Minibinder design against a Demequina YCII-related domain-containing protein

The starting design was a 68-residue helical minibinder, modelled with its first two helices against a YCII-related domain-containing protein from Demequina. All structures and outcomes here came from a computational model and, however plausible, were not checked by measurement.

Target sequence: MSLYAIHYTYDERADERAALRPEHLAHFRALADAGKVPAIGRYGDDLHPGALIIVDVDSLDEATAIVTEDPYVRAGLVPEHGIREWPAFGAWPGRDFPA

Starting binder sequence: SLIAVLYRKLDELEKAESEEERKRLTREIAVLYEAYERRKAAGEPVIDEDYGEESAKILEEKVKKVLQ

Co-folded model of the target and the binder:
């Protein structure tokens, strides 16, 4: 298993993302409950909206499937994404999944 | 709202100029409509102050034609 850093680039369609956000969060909540998403969050920079998603999975193929199955990606709301293996170490205190 | 987004995507599909754009919009509509149907089946609201029950019925008829 390894960590992968997934970064999404969003565009100006915040209303469309808001409309589908419950399904987007359900996708990642299920993966987090399975221990596969140690961290996920939207970048705090409003000038370059996007998200960082850290996944703990067996392969790049599995990380890729997580992206392609995301309702945001399926609905065309992520103009650009990247996936990079991120063999990090250390500890991160958990934070509750957002409402 | 999801119903508003679906209506906008249907309008974009009607105005699409290429087969690739029509295929893309059809896929996007399908994903959004899956969410719409799930919420409706779960008893969650699918209408709002701008799109009432008649608008929802019209939307559903339009999407069914597009996806078949």
């Amino acid at each position: 298993m390894s960590l992968y850093a997934i970064h999404y680039t969003y565009d100006e369609r915040a209303d469309e993302r808001a409309a589908l956000r419950p399904e987007h969060l359900a996708h990642f909540r299920a993966l987090a409950d399975a221990g596969k998403v140690p961290a996920i969050g939207r970048y705090g920079d409003d000038l370059h909206p996007g998200a960082l998603i850290i996944v703990d999975v067996d392969s790049l193929d599995e990380a890729t499937a997580i992206v392609t199955e995301d309702p945001y990606v399926r609905a065309g709301l992520v103009p650009e994404h990247g996936i990079r293996e991120w063999p990090a170490f250390g500890a991160w205190p958990g934070r509750d999944f957002p409402a | 709202s999801l119903i508003a987004v679906l209506y906008r995507k249907l309008d974009e599909l009607e105005k699409a100029e290429s087969e690739e754009e029509r295929k893309r919009l059809t896929r996007e509509i399908a994903v959004l409509y899956e969410a719409y149907e799930r919420r409706k089946a779960a008893g969650e609201p699918v209408i709002d102050e701008d799109y009432g029950e008649e608008s929802a019925k019209i939307l559903e008829e339009k999407v069914k034609k597009v996806l078949q």

On binder helix 1, Val5 rested against target Glu16, Arg8 formed salt bridges with target Asp15 and Glu16, and Lys9 also paired with Glu16. Like charges met where Lys9 approached target Arg13 and where binder Glu12 approached Glu16.

On helix 2, Glu28 lay against target Ala75, Val31 against Arg74 and Ala75, Leu32 against Leu20, and Ala35 against Glu23. Binder Glu34 paired with target Arg74. Binder Arg38 and Arg39 both paired with target Glu23, and Arg39 also hydrogen-bonded to the backbone of target Ala19.

Each round tested a binder mutation on the baseline, meaning the best design up to that point.

Round 1. Arg8Lys left predicted binding about the same. On helix 1, lysine made the same salt bridges to target Asp15 and Glu16 that arginine had. Both side chains are long and positive, so either could plausibly serve this acidic pair. The starting design remained the baseline.

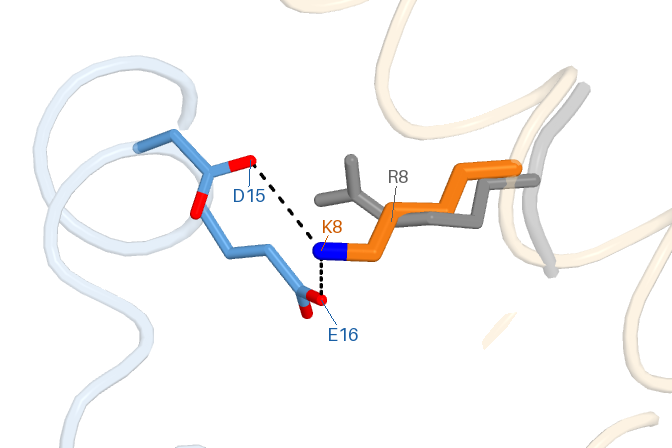
Arg8Lys beside target Asp15 and Glu16, with the old side chain in gray, the new one in orange and target residues in blue. In every panel, a dashed line is a polar contact in that particular model; the discussion ignores those that don't recur across predictions.

Round 2. Ala35Tyr was favored by the calculation. Alanine on helix 2 had reached only target Glu23, whereas tyrosine lay against Leu20, Glu23 and Pro71 and hydrogen-bonded to Arg74. A ring with a polar tip can cover nonpolar surface while still engaging a charged neighbor. That probably outweighed the changes at binder Arg38, which lost its salt bridge to Glu23 and now sat near the like-charged Arg74. Tyr35 entered the baseline.

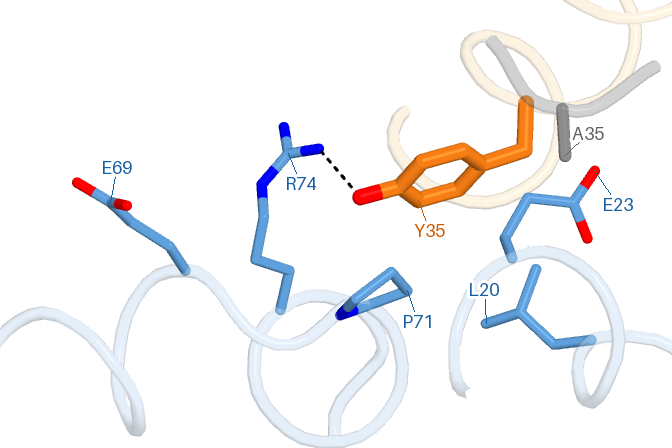
Ala35Tyr with target Leu20, Glu23, Glu69, Pro71 and Arg74.

Round 3. With Glu28Asp, predicted binding was weaker. Glutamate on helix 2 had only grazed target Arg13 and Ala75, and the shorter aspartate kept just a faint contact with Ala75. So small a contact change did not explain the result well, though aspartate's poorer fit to helices may have contributed. Glu28 was retained.

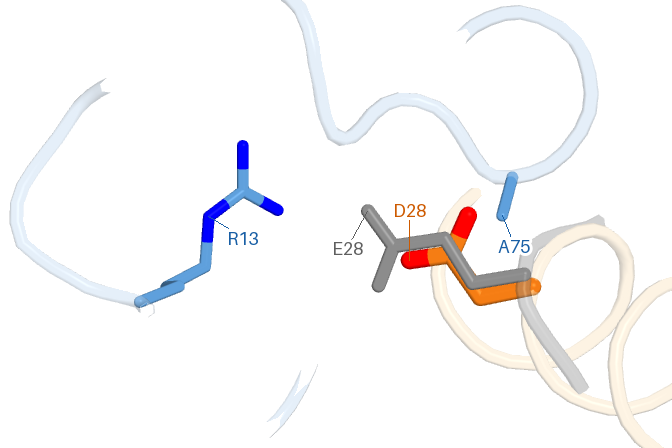
Glu28Asp with target Arg13 and Ala75.

Round 4. Leu32Phe came out ahead in the prediction. Leucine on helix 2 had met only target Leu20, while phenylalanine extended to Glu16, Ala75 and Leu77 as well. The larger ring appeared to fill this mostly nonpolar patch more completely. Elsewhere, binder Leu2 settled against target Ala19, and binder Glu44 came near the like-charged target Glu23. Phe32 joined Tyr35 in the baseline.

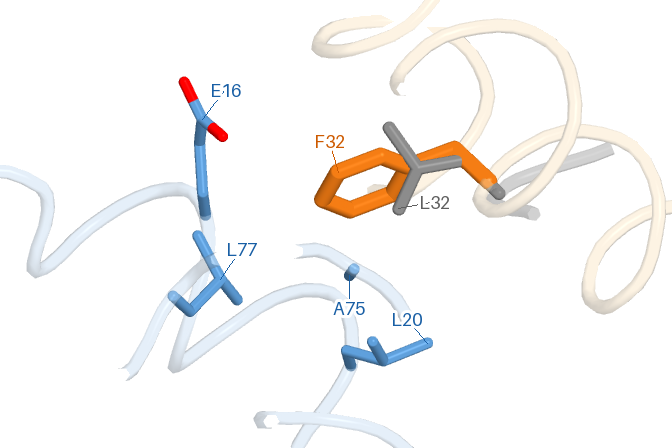
Leu32Phe with target Glu16, Leu20, Ala75 and Leu77.

Round 5. Ile47Ala made no clear difference to the prediction. This binder loop position had no lasting contact with the target as either residue. Binder Glu44 no longer sat close to target Glu23, but easing that like-charge pairing brought no evident benefit. The baseline kept Ile47.

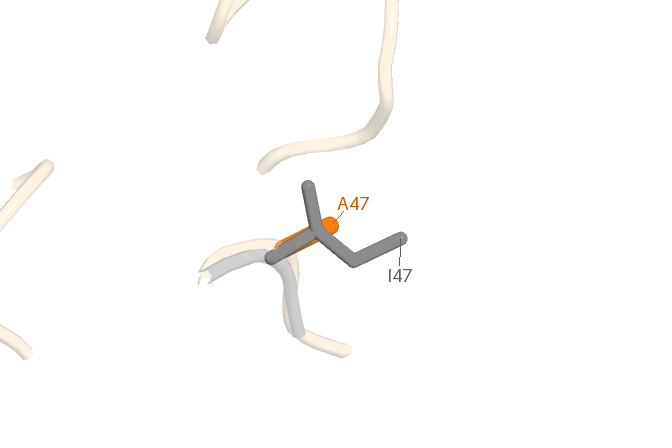
Ile47Ala, with no target residue near enough to be drawn.

Round 6. Glu28Ala was neither favored nor disfavored by the calculation. In this baseline, Glu28 formed a salt bridge with target Arg13 but also lay near the negative target Glu16. Alanine gave up both and only brushed Ala75, while the Glu44 approach to Glu23 also disappeared. Attraction and repulsion may have roughly cancelled. Since alanine was tolerated, the aspartate result in round 3 probably reflected something other than lost reach. Glu28 stayed.

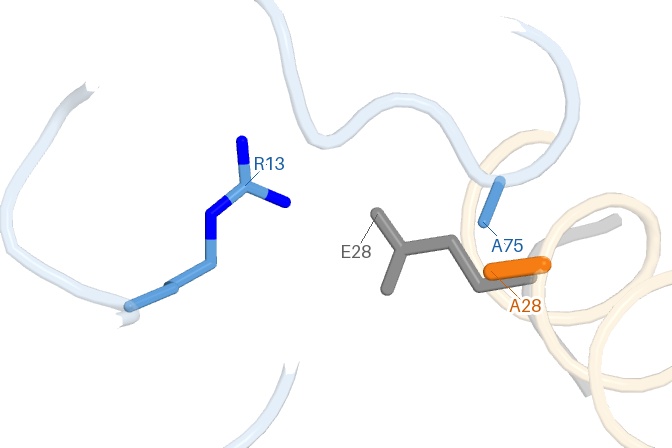
Glu28Ala with target Arg13 and Ala75.

Round 7. Phe32Glu came out far behind in the prediction. Phenylalanine had nestled among target Glu16, Leu20, Ala75 and Leu77, but with glutamate the model could not place the binder reliably, so no new contacts could be read. Burying a carboxylate on a nonpolar patch, next to the acidic Glu16, would be expected to be costly. Phe32 was kept.

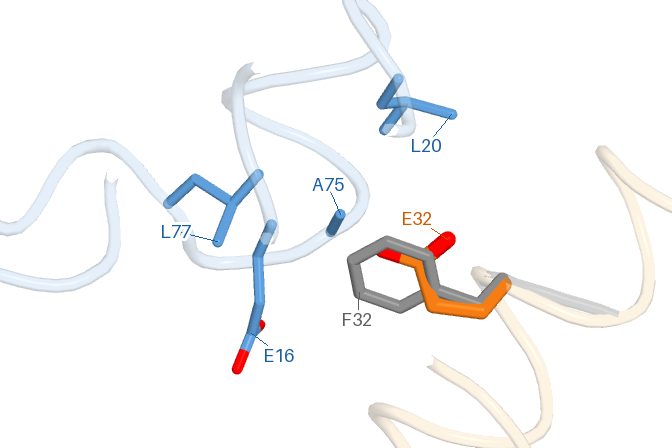
Phe32Glu laid onto the earlier design's pose, with target Glu16, Leu20, Ala75 and Leu77.

Round 8. Arg39Glu was predicted to bind worse. Arginine on helix 2 had supplied a salt bridge to target Glu23 and a hydrogen bond to the backbone of Ala19. Glutamate still lay against Glu23, but as a like charge, and it made neither bond. Losing those bonds was the likely cost. Binder Glu44 again moved out of range of Glu23. Arg39 remained in the baseline.

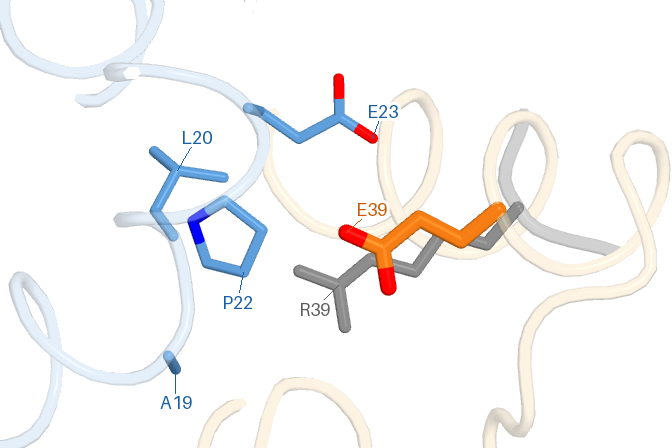
Arg39Glu with target Ala19, Leu20, Pro22 and Glu23.

Round 9. Arg8Lys, now tried alongside Phe32 and Tyr35, gave stronger predicted binding. Lysine preserved the salt bridges to target Asp15 and Glu16 and also lay snugly against Glu16. That closer fit may explain the gain. The Glu44 approach to Glu23 was lost too, but the same loss had not helped in rounds 5 and 6. The contrast with round 1 suggested that the value of this swap depended on the surrounding interface. Lys8 was carried forward.

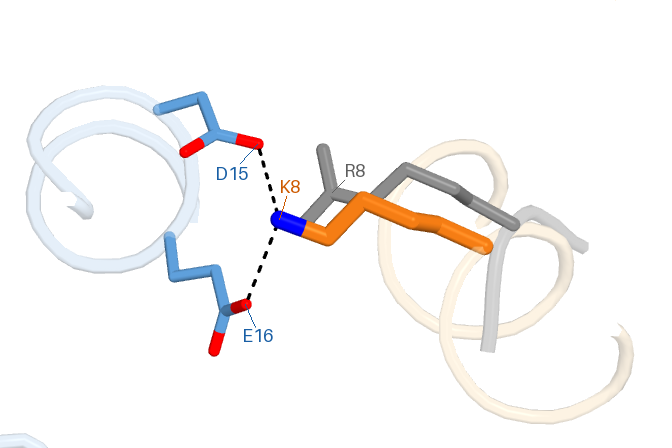
Arg8Lys with target Asp15 and Glu16.

Round 10. For Ser55Ala, the prediction was essentially unchanged. The position lay on binder helix 3, and neither residue engaged the target. Alanine generally suits helices, but no advantage showed here, and Ser55 was left in place.

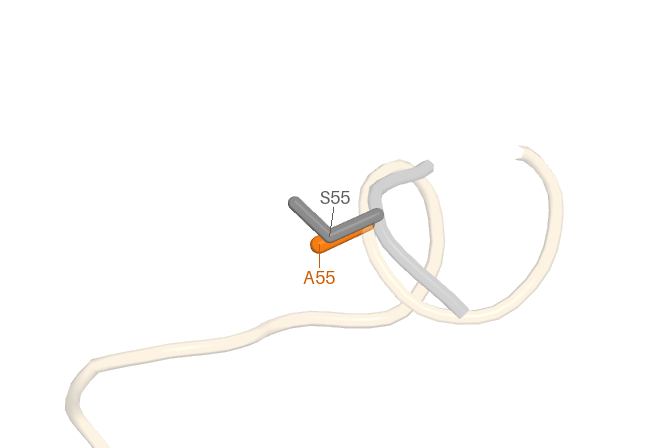
Ser55Ala, with no target residue within drawing range.

Round 11. Tyr7Phe came out level with the baseline. Although it sat on helix 1 next to Lys8, neither ring made a persistent contact with the target, so the hydroxyl seemed to matter little to the interface. Tyr7 was retained.

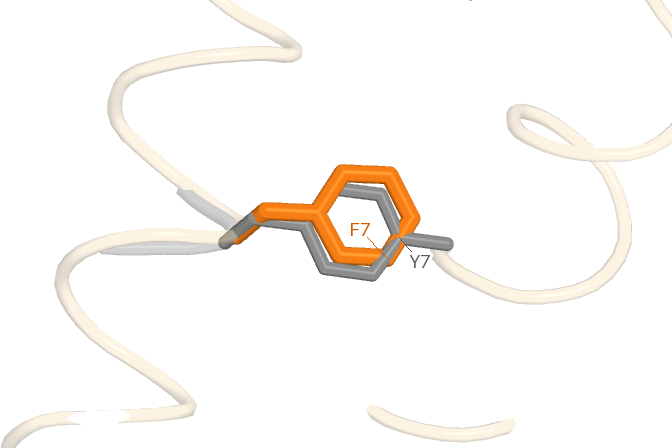
Tyr7Phe, with no target residue close enough to show.

Round 12. Ile47Ala, repeated on the baseline containing Lys8, again had little effect on predicted binding. As in round 5, the loop residue made no stable contact with the target before or after shortening. The mutation was not adopted.

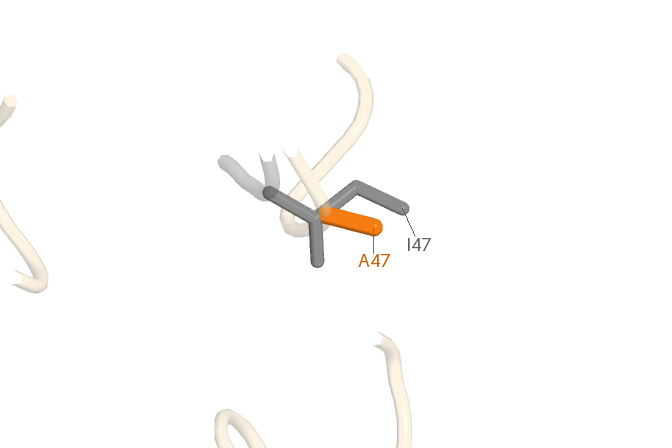
Ile47Ala, with no target residue near enough to appear.

Round 13. The calculation showed no real preference for or against Asp11Glu. The mutation lengthened an acidic side chain on helix 1 without changing its charge, and neither version held a contact with the target. Asp11 stayed.

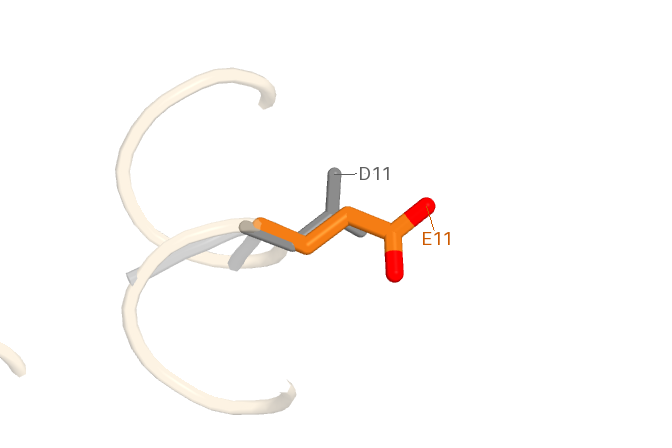
Asp11Glu, with no target residue in range to be drawn.

Round 14. Lys9Pro was strongly disfavored by the calculation. Lysine had paired with target Glu16 while lying near Arg13, and the proline variant yielded no dependable binding arrangement. Proline removes the charge and lacks the backbone NH that a helix uses for hydrogen bonding, so it may have both broken the salt bridge and distorted helix 1. This round could not separate the two effects. Lys9 was kept.

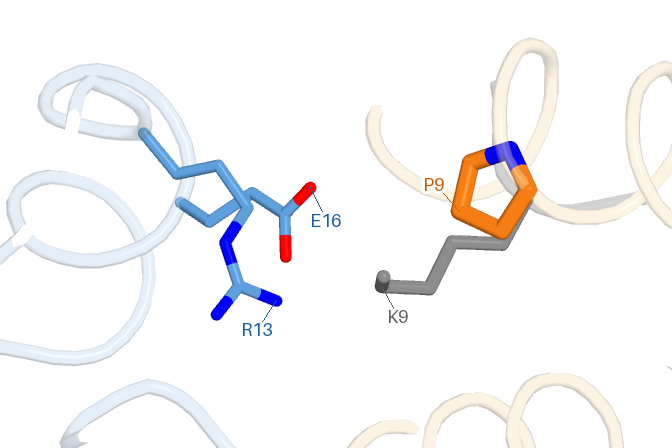
Lys9Pro laid onto the earlier design's pose, with target Arg13 and Glu16.

Round 15. Predicted binding was much weaker with Lys9Ala. Alanine made no lasting target contact, removing both the salt bridge to Glu16 and the like-charge approach to Arg13. Binder Lys8 also lost its snug fit against Glu16, and binder Glu28 its salt bridge to Arg13. Because alanine suits helices, the result pointed to the lysine side chain itself, which seemed to hold this part of the interface together despite the nearby positive charge. The baseline did not change.

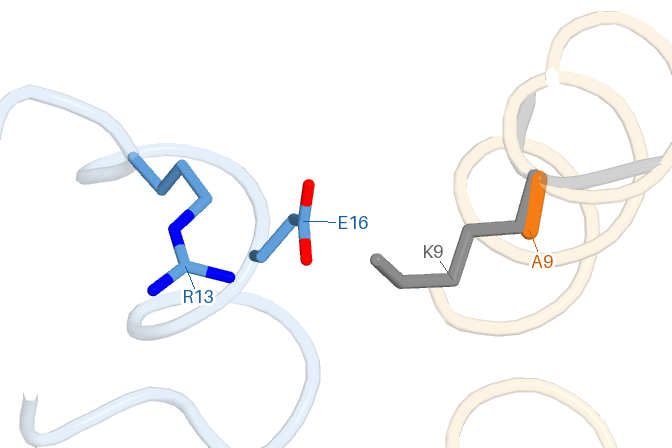
Lys9Ala with target Arg13 and Glu16.

Round 16. Pro45Asp was predicted to bind about as well as the baseline. It added charge and backbone freedom to the binder loop after helix 2, but neither residue had a consistent contact with the target. Pro45 remained.

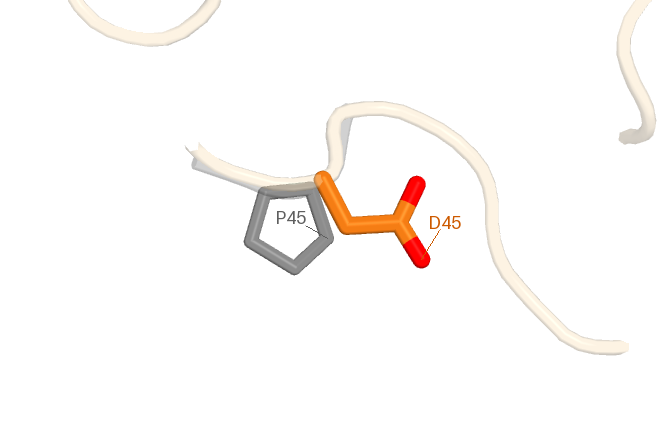
Pro45Asp, with no target residue close enough to be included.

Round 17. Arg39Leu was predicted to bind far worse. Leucine only skimmed target Glu23 and could form neither arginine's salt bridge to it nor the hydrogen bond to the Ala19 backbone. Together with round 8, this suggested that the position needed arginine's polar bonds, and that merely avoiding a negative charge was not enough. The contacts did not make clear why leucine fell further behind than glutamate. Arg39 was retained.

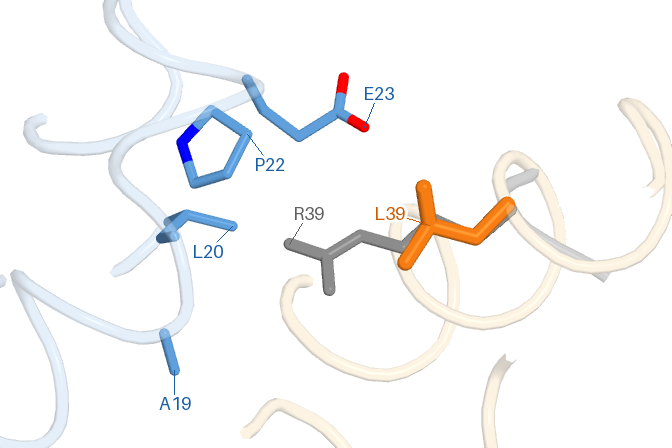
Arg39Leu with target Ala19, Leu20, Pro22 and Glu23.

Round 18. Leu2Trp fell well behind the baseline in the prediction, by a large margin. Near the start of helix 1, tryptophan rested on target Ala19 just as leucine had, but binder Phe32 lost its contact with target Leu77. The bulky indole may have shifted the binder and partly unseated Phe32, though the contacts only partly accounted for so large an effect. Leu2 stayed.

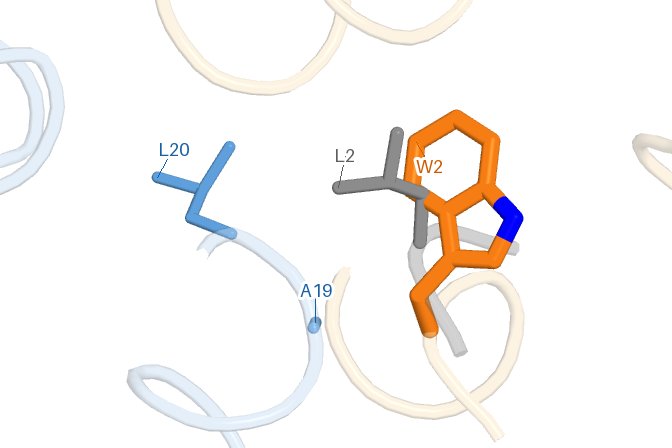
Leu2Trp with target Ala19 and Leu20.

Round 19. Under Tyr35Gly, predicted binding weakened. Glycine scarcely reached target Glu23 and gave up tyrosine's contacts with Leu20 and Pro71 and its hydrogen bond to Arg74. Binder Arg38 settled against Glu23 and regained that salt bridge, and Arg39 touched target Pro22. However, Phe32 lost Leu77, and binder Glu28 and Arg24 no longer lay by target Arg13. As with alanine, a small residue apparently left useful surface uncovered, and glycine may also have loosened the helix. Tyr35 was kept.

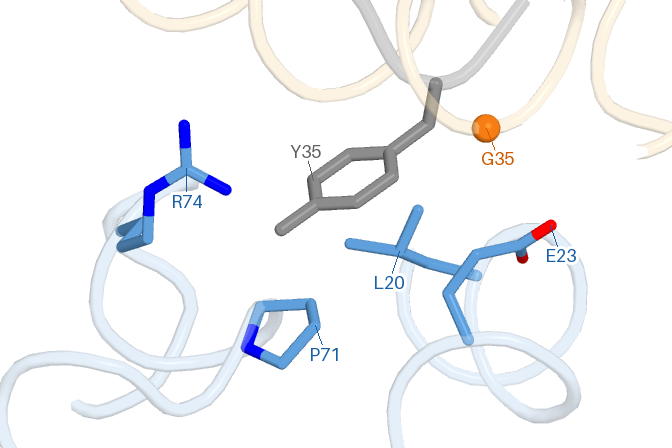
Tyr35Gly with target Leu20, Glu23, Pro71 and Arg74.

The best design overall was the baseline from round 9, carrying Arg8Lys/Leu32Phe/Ala35Tyr. It came out far ahead of the starting design in the prediction, and its interface was modelled with confidence.

Final binder sequence: SLIAVLYKKLDELEKAESEEERKRLTREIAVFYEYYERRKAAGEPVIDEDYGEESAKILEEKVKKVLQ

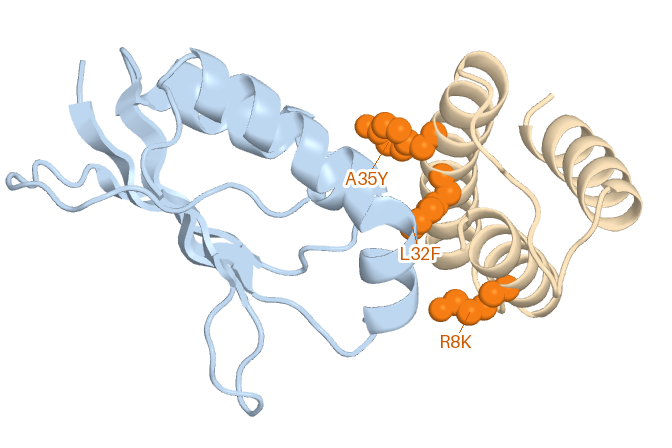
The whole final complex, with the target in pale blue, the binder in pale orange and the side chains that differ from the start as orange spheres.

Against this target, the predictions favored an aromatic center flanked by positive side chains. Binder position 32 was best served by phenylalanine on the patch around target Leu20, Ala75 and Leu77. Position 35 preferred tyrosine, which covered target Leu20 and Pro71 and bonded to Arg74. On one flank, lysines at binder positions 8 and 9 engaged the acidic target residues, Lys8 pairing with Asp15 and Glu16 and Lys9 with Glu16. On the other, binder Arg39 held target Glu23 and the Ala19 backbone. Binder Val5, Val31 and Glu34 kept supporting contacts but were never varied.

The predictions argued against an acid at binder position 32, a very small residue at 35, the loss of Lys9 or Arg39, tryptophan at 2 and aspartate at 28. They gave little reason to remove a like-charge approach for its own sake, especially at the cost of a salt bridge, and were indifferent to the mutations tried at positions 7, 11, 45, 47 and 55, which lay outside the interface.